# Nanobody variants against a streptococcal DtxR-type protein

The target is the HTH dtxR-type domain-containing protein from Streptococcus agalactiae.

Target sequence: MHRSFLEENYLEAIYILQQRNESVRSIDVAEYLSVAKSSVNSAVNKLLTQQYITFEDDKIIRMTAEGEKIAEFVYEKHLYLKKLLCKMGIDETEADEIACLLEHILKEDSFKKIKKFVQDKKII

Starting nanobody, numbered sequentially rather than by an antibody scheme: QWQLVESGGGLVQAGGSLRLSCTASGFPVSRNVMGWYRQTAGNEREWVAFILTSGRKLYADSVKGRFTISRDNAKNTVYLQMNSLKPEDTAVYYCAALPLVHGILIIYWGQGTPVTVSS

Structure prediction before any mutation:
């Protein structure tokens, strides 16, 4: 089963919020992303079905090991691509926008090939 | 509430031209990444073009040189000018607003507008 762009973004948001050692609920995600709670509820239900998250007591969101791996990878892609684009002389705001677009366009295999090339050539 | 309304789809002969429009409400198009995607039956939506907040334009290789994305900030509208159309361009075209919030890209979709290119 292939996860969507949107599911990856919600996993990333949950991951980031949980780094703050907070109890994360759907309303916290909605506020963080500035989206309607109904949109978050739809995404969260899909993440539950795919077993990327679970609910604890009082509807606290927890990431499974699989969900966490996905979120870490999406976050790594963003930071790595942003850093590379900045190194190439692209303005930080534009680099951030492009990195976010690339992380949704680039397949995992393609990103790993890019990273290997960059590392082998010691570009960054 | 963010809303996107597409128009301008239809039937056109190969080699012809078509202009899609996407009028946004609830947010300014100038402050968000805007884009066009397309989808054929049984496939994932694929990106076609983006316009960044800076005004920089990005195109998929399959449409580069034939399609032009643009925006009119006064009308809060994004356009896709499609020239030299091919049967392979037949798809449902979706306008997308892609705000970047805390380094995370959110997508708001329009309803889609079908484009058919006859041979």
């Amino acid at each position: 089963m292939h996860r969507s762009f949107l599911e990856e973004n919600y996993l990333e948001a949950i991951y980031i919020l949980q780094q703050r050692n907070e109890s994360v609920r759907s309303i916290d995600v909605a506020e963080y992303l500035s989206v309607a709670k109904s949109s978050v509820n739809s995404a969260v239900n899909k993440l539950l079905t795919q077993q990327y998250i679970t609910f604890e007591d009082d509807k606290i969101i927890r990431m499974t090991a699989e969900g966490e791996k996905i979120a870490e990878f999406v976050y790594e892609k963003h930071l790595y691509l942003k850093k590379l684009l900045c190194k190439m002389g692209i303005d930080e705001t534009e680099a951030d926008e492009i990195a976010c677009l690339l992380e949704h366009i680039l397949k995992e295999d393609s990103f790993k090939k890019i990273k290997k090339f960059v590392q082998d050539k010691k570009i960054i | 509430q963010w809303q996107l309304v597409e128009s301008g789809g239809g039937l056109v002969q190969a080699g012809g031209s078509l202009r899609l429009s996407c009028t946004a409400s609830g947010f300014p198009v100038s402050r968000n990444v805007m884009g066009w995607y397309r989808q054929t039956a049984g496939n994932e939506r694929e990106w076609v073009a983006f316009i960044l907040t800076s005004g920089r334009k990005l195109y998929a290789d399959s449409v580069k040189g034939r399609f032009t994305i643009s925006r009119d900030n006064a009308k809060n509208t994004v356009y896709l000018q499609m020239n030299s159309l091919k049967p392979e361009d037949t798809a449902v075209y979706y306008c997308a607003a892609l705000p970047l919030v805390h380094g995370i890209l959110i997508i708001y979709w329009g309803q889609g507008t079908p484009v058919t290119v006859s041979s």

Every structure and outcome here reflects a computer prediction of the interface, and none is a laboratory measurement.

## CDR3 and CDR2 against the target helices

Candidate 1 makes L98->G and L100->K in CDR3. Binder L98 grazes target L101, while L100 rests on target D96, E97 and C100. The pair is predicted to diminish binding. K100 adds a salt bridge to target D96, but contacts with target F5 and I105 disappear, perhaps because glycine loosens the loop.

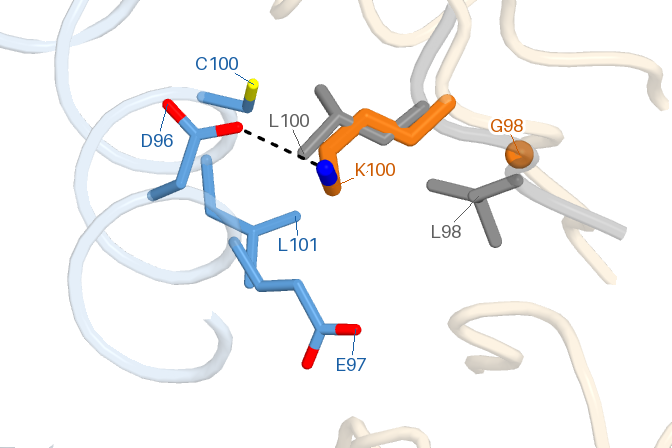
L100->K and L98->G, with old side chains gray, new ones orange, and target D96, E97, C100 and L101 blue. Here and below, any dashes link polar atoms that lie close in one sampled model; some don't hold up in repeat predictions, and the text doesn't count them.

Candidate 2 combines R56->L in CDR2 with H102->N and I107->M in CDR3. The original residues, respectively, form a salt bridge with target E94, hydrogen-bond to target Y32's backbone, and touch target F5. Predicted binding is about unchanged, and the start remains the running best. N102 preserves the hydrogen bond, while L56 and M107 make only glancing contact. A new backbone hydrogen bond from binder T53 to target E97 may offset the lost salt bridge.

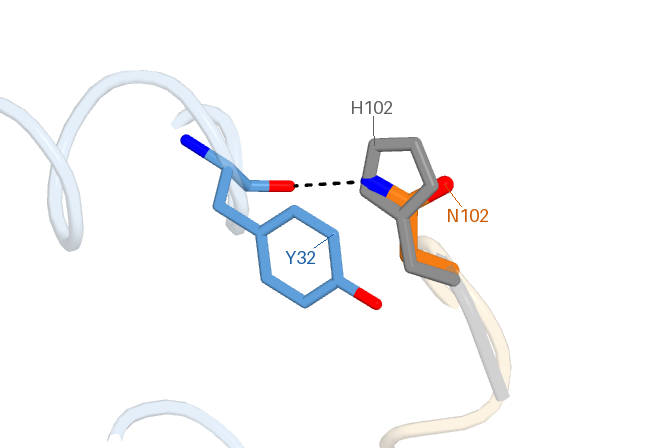
H102->N beside target Y32.

Candidate 3 carries V33->A in CDR1, L105->D and I107->Q. V33 touches target E97 and L101, L105 lies against target F5, C100 and H104, and I107 shares F5. The predicted loss is large, with no reliable placement of the binder. Putting a charge against largely nonpolar surface is one plausible cause.

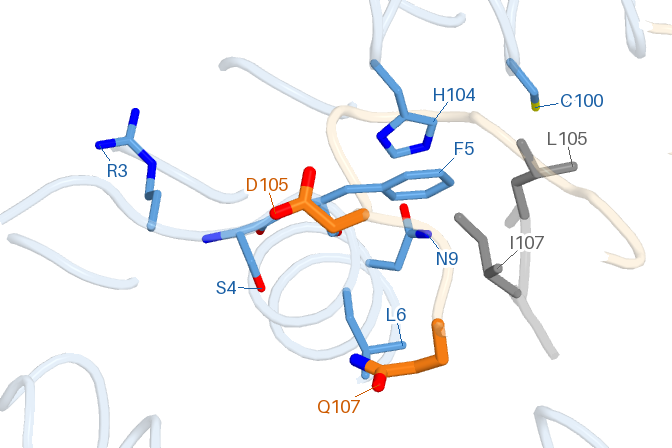
L105->D and I107->Q overlaid on the earlier pose, near target F5, N9, C100 and H104.

Candidate 4 makes R56->Q, L105->Y and Y108->V, changing the partner of target E94, the leucine against target C100, and a CDR3 tyrosine that skims target S34 and V35. It is predicted to bind far worse. The complex is too uncertain to interpret, though tyrosine may be too bulky at 105.

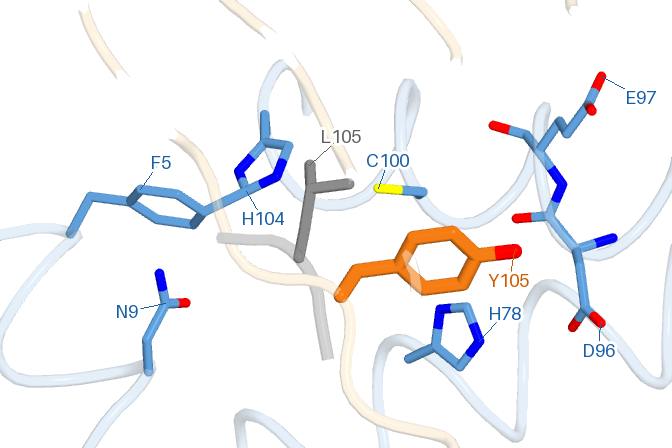
L105->Y near target F5, N9, C100 and H104.

Candidate 5 pairs S54->H with Y108->F. In CDR2, S54 hydrogen-bonds to target E94, while Y108 lightly brushes the target's S34 loop. The predicted effect is strongly negative, and no dependable arrangement emerges. Histidine may not fit where serine's small hydroxyl does, but neither edit is tested alone.

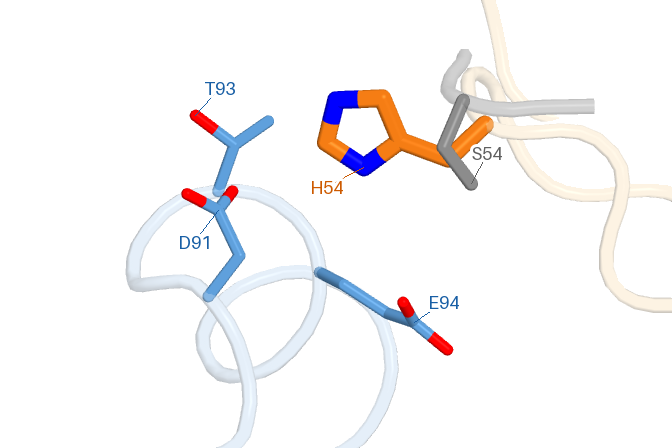
S54->H near target D91, T93 and E94.

Candidate 6 makes only L52->D, at a CDR2 leucine lying against target E94 and I98. It underperforms badly in silico, leaving the binding geometry unresolved. Aspartate probably gives up nonpolar packing while repelling the nearby target glutamates.

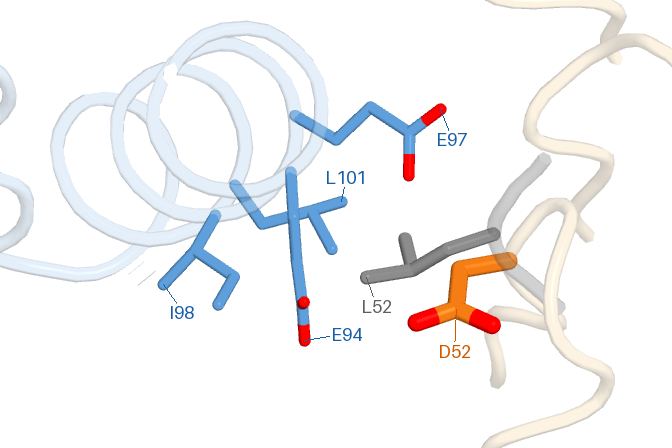
L52->D near target E94, E97, I98 and L101.

## CDR3 near target L33, CDR2 near target E94

Candidate 7 makes I106->P in CDR3, where isoleucine touches target L33. This is predicted to boost binding and becomes the running best. Proline reaches target L33 and V35, and binder Y108 gains a hydrogen bond to target S34's backbone, although V33 and L100 lose some packing. Proline's ring may steady a useful loop shape.

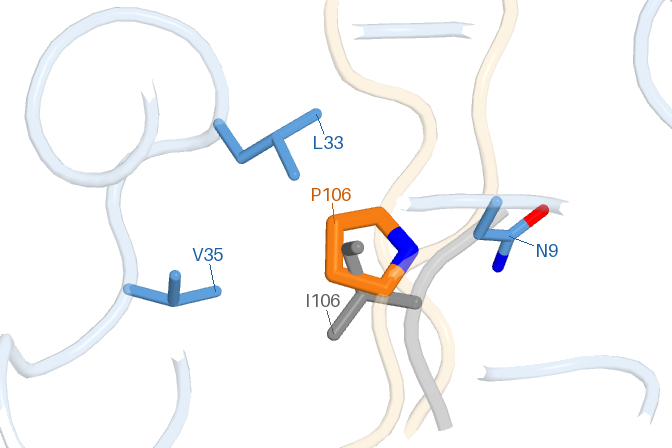
I106->P beside target N9, L33 and V35.

Candidate 8 combines V33->N, S54->Y and R56->Y. V33 sits against target E97, and the other two engage target E94. A large predicted loss follows, without a trustworthy pose. Two aromatic rings may crowd the acidic helix while displacing its polar partners.

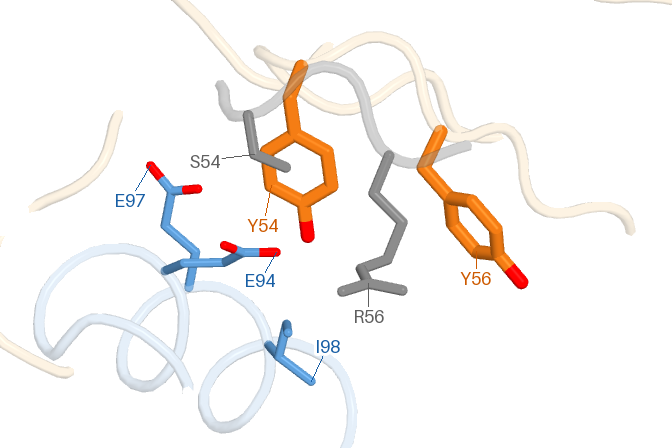
S54->Y and R56->Y near target E94, E97 and I98.

Candidate 9 makes F50->L, L58->K and I104->T. In CDR2, F50 meets target L101 and L58 just reaches it; in CDR3, I104 nestles among target N9, E12, A13 and L33. The set is predicted to diminish binding sharply, and placement becomes uncertain. Smaller, polar threonine may fill that hollow poorly, though the other edits could contribute.

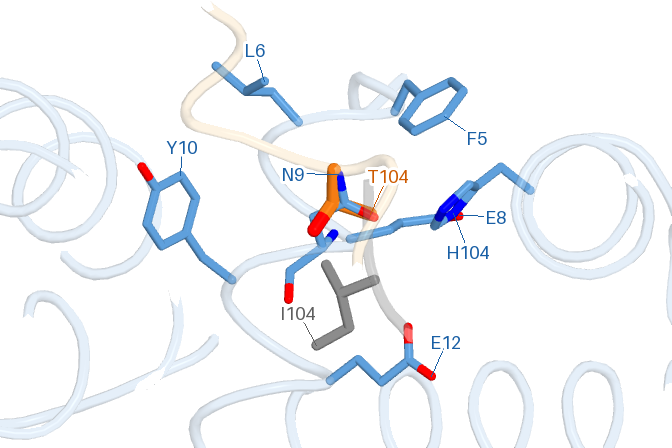
I104->T overlaid on the earlier pose, near target F5, N9, Y10 and E12.

## CDR3 between target N9 and C100

Candidate 10 makes L100->V and I107->P, whose current residues touch target D96 and L6, respectively. It is predicted to bind worse. Valine shifts to target E97 and proline stays on target L6, so the contacts offer little explanation.

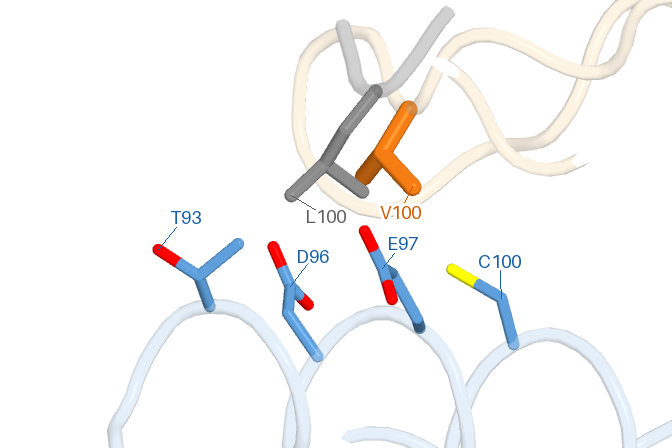
L100->V near target T93, D96, E97 and C100.

Candidate 11 pairs G103->V with I107->T. G103 lies at the edge of contact with target E12, H78, D96 and C100, and I107 touches target L6. The predicted effect is heavily negative, with no settled complex. The loop may need glycine's small size or backbone freedom here.

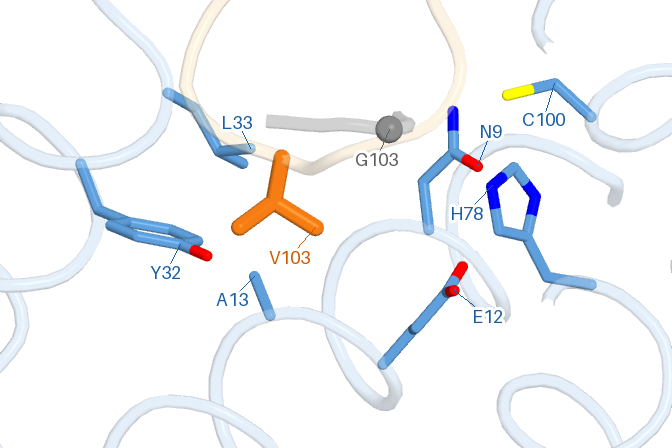
G103->V overlaid on the earlier pose, near target E12, H78 and C100.

Candidate 12 combines L100->V, L105->M and I107->P. L100 touches target D96, L105 target C100 and L101, and I107 target L6. It outperforms the running best in silico, and all three edits carry forward. V100 spans target D96, E97 and C100, while M105 and P107 both add target F5. Binder G103 gains a backbone hydrogen bond to target H78, though Y108 loses its bond to target S34. Only L105->M separates this from candidate 10, so methionine makes the difference in this background, plausibly because its flexible, unbranched chain lets the loop seat better.

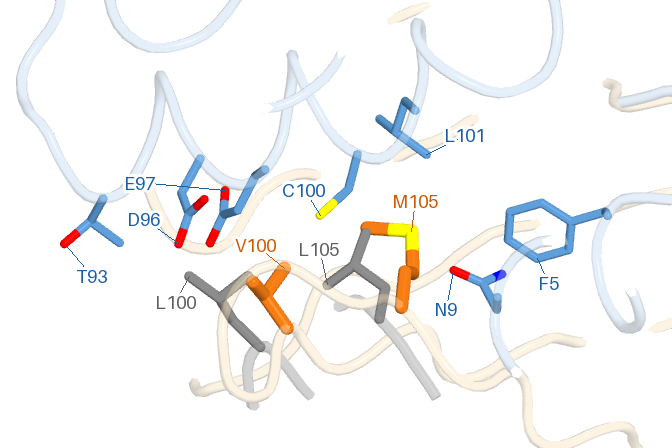
L105->M and L100->V near target F5, N9, D96, E97, C100 and L101.

Candidate 13 makes G103->E, at the glycine now bonded to target H78. It is predicted to bind far worse, and its contacts cannot be read reliably. Target D96 may repel glutamate, but limited room or backbone strain would also fit the valine result in candidate 11.

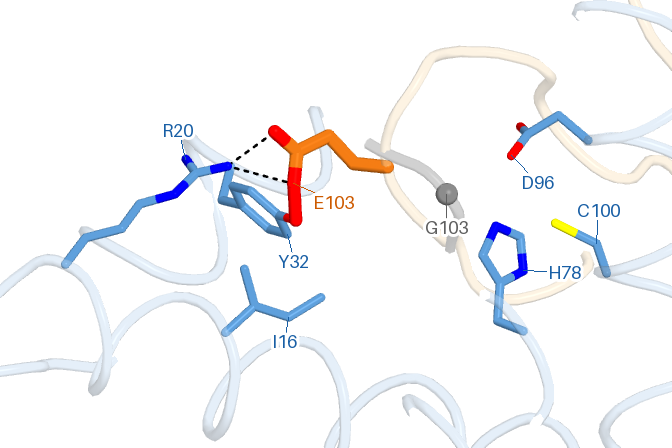
G103->E near target I16, Y32, H78, D96 and C100.

## Nonpolar packing and the interface rim

Candidate 14 makes F50->I and P106->I, at residues touching target L101 and V35, respectively. The result is a predicted gain and a new running best. I50 keeps target L101, and I106 reaches target L6, N9, Y10, L33 and V35, although some packing on target F5 and I16 is lost. Since proline beats isoleucine in candidate 7, the preference at 106 may depend on neighbors such as P107, or the gain may come from I50.

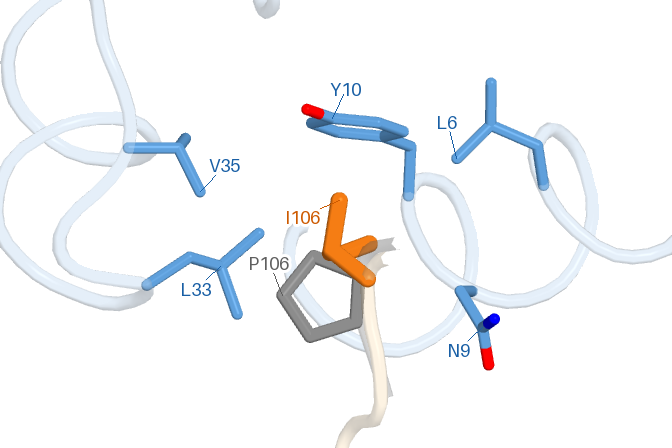
P106->I among target L6, N9, Y10, L33 and V35.

Candidate 15 carries S54->L, R56->K and H102->F, altering two partners of target E94 and one of target Y32. It underperforms by a wide margin in silico. L54 moves to target D91, K56 touches target E94 without a salt bridge, and F102 stays on target Y32. Losing both polar links to E94, along with the bond to target H78, probably contributes.

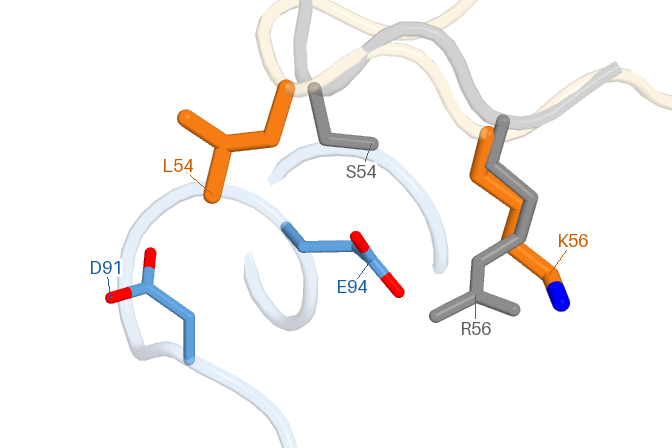
S54->L and R56->K beside target D91 and E94.

Candidate 16 makes I50->F and I106->L, changing the contact with target L101 and the broad patch around target Y10. The predicted effect is negative. F50 still meets L101, but L106 misses target L6 and V35, and the bond to target H78 disappears. Isoleucine's branching may suit this patch better, though the edits are not separated.

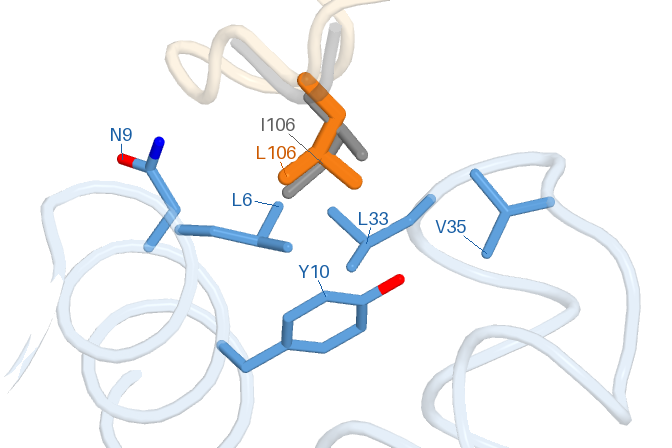
I106->L among target L6, N9, Y10, L33 and V35.

Candidate 17 makes L52->I, where leucine contacts target E94 and I98. The edit is predicted to diminish binding. I52 retains only E94, and binder I106 loses target N9. Branching closer to the backbone seems to cost the reach to target I98.

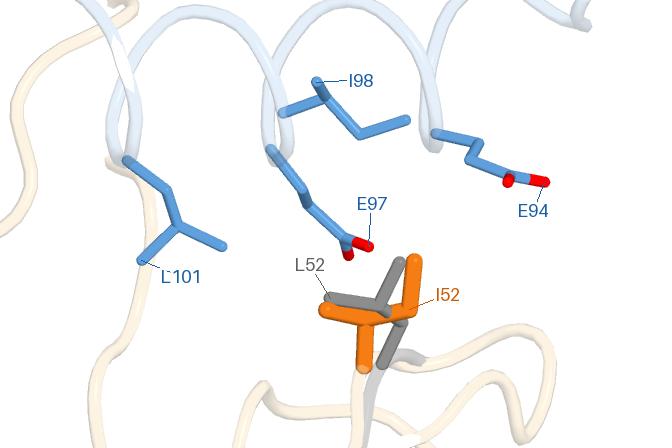
L52->I near target E94, E97, I98 and L101.

Candidate 18 makes H102->V, at the histidine resting on target Y32. It brings a predicted loss. Valine still touches that tyrosine, so the contacts leave the cause open. A flat, polar side chain may be preferred, consistent with asparagine in candidate 2.

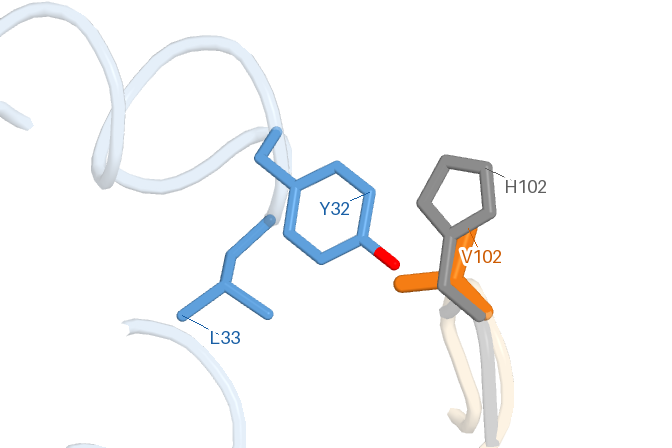
H102->V beside target Y32 and L33.

## The whole interface

Candidate 14 is the overall best, with a confidently modelled interface and far better predicted binding than the start. Its net edits are F50->I, L100->V, L105->M and I107->P, with position 106 back at isoleucine.

Final sequence: QWQLVESGGGLVQAGGSLRLSCTASGFPVSRNVMGWYRQTAGNEREWVAIILTSGRKLYADSVKGRFTISRDNAKNTVYLQMNSLKPEDTAVYYCAALPVVHGIMIPYWGQGTPVTVSS

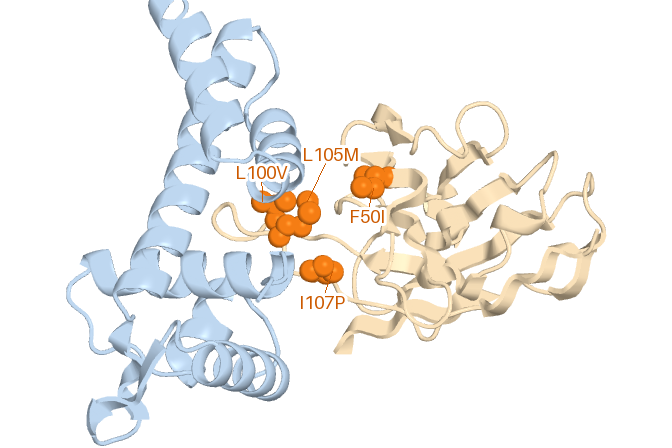
The final complex, with the target pale blue, the binder pale orange, and side chains that differ from the start as orange spheres.

The predictions favor a largely nonpolar CDR3 fitted against the target's helices: V100 on target E97 and C100, I104 by target A13 and L33, flexible M105 over target C100 and L101, and I106, next to P107, stretching from target L6 to V35. They favor glycine at 103, backbone hydrogen bonds to target H78 and N9, and histidine, or perhaps asparagine, against target Y32.

In CDR2, they favor a nonpolar residue at 50 on target L101, leucine at 52 reaching target I98, and small hydroxyls at 53 and 54 bonding to target E97 and E94. R56 adds a salt bridge, although one candidate loses it without a net predicted cost. They disfavor acidic residues at 52 and 103 and, on the less direct evidence of combined edits, bulk at 54, a small polar residue at 104, and aspartate or tyrosine at 105.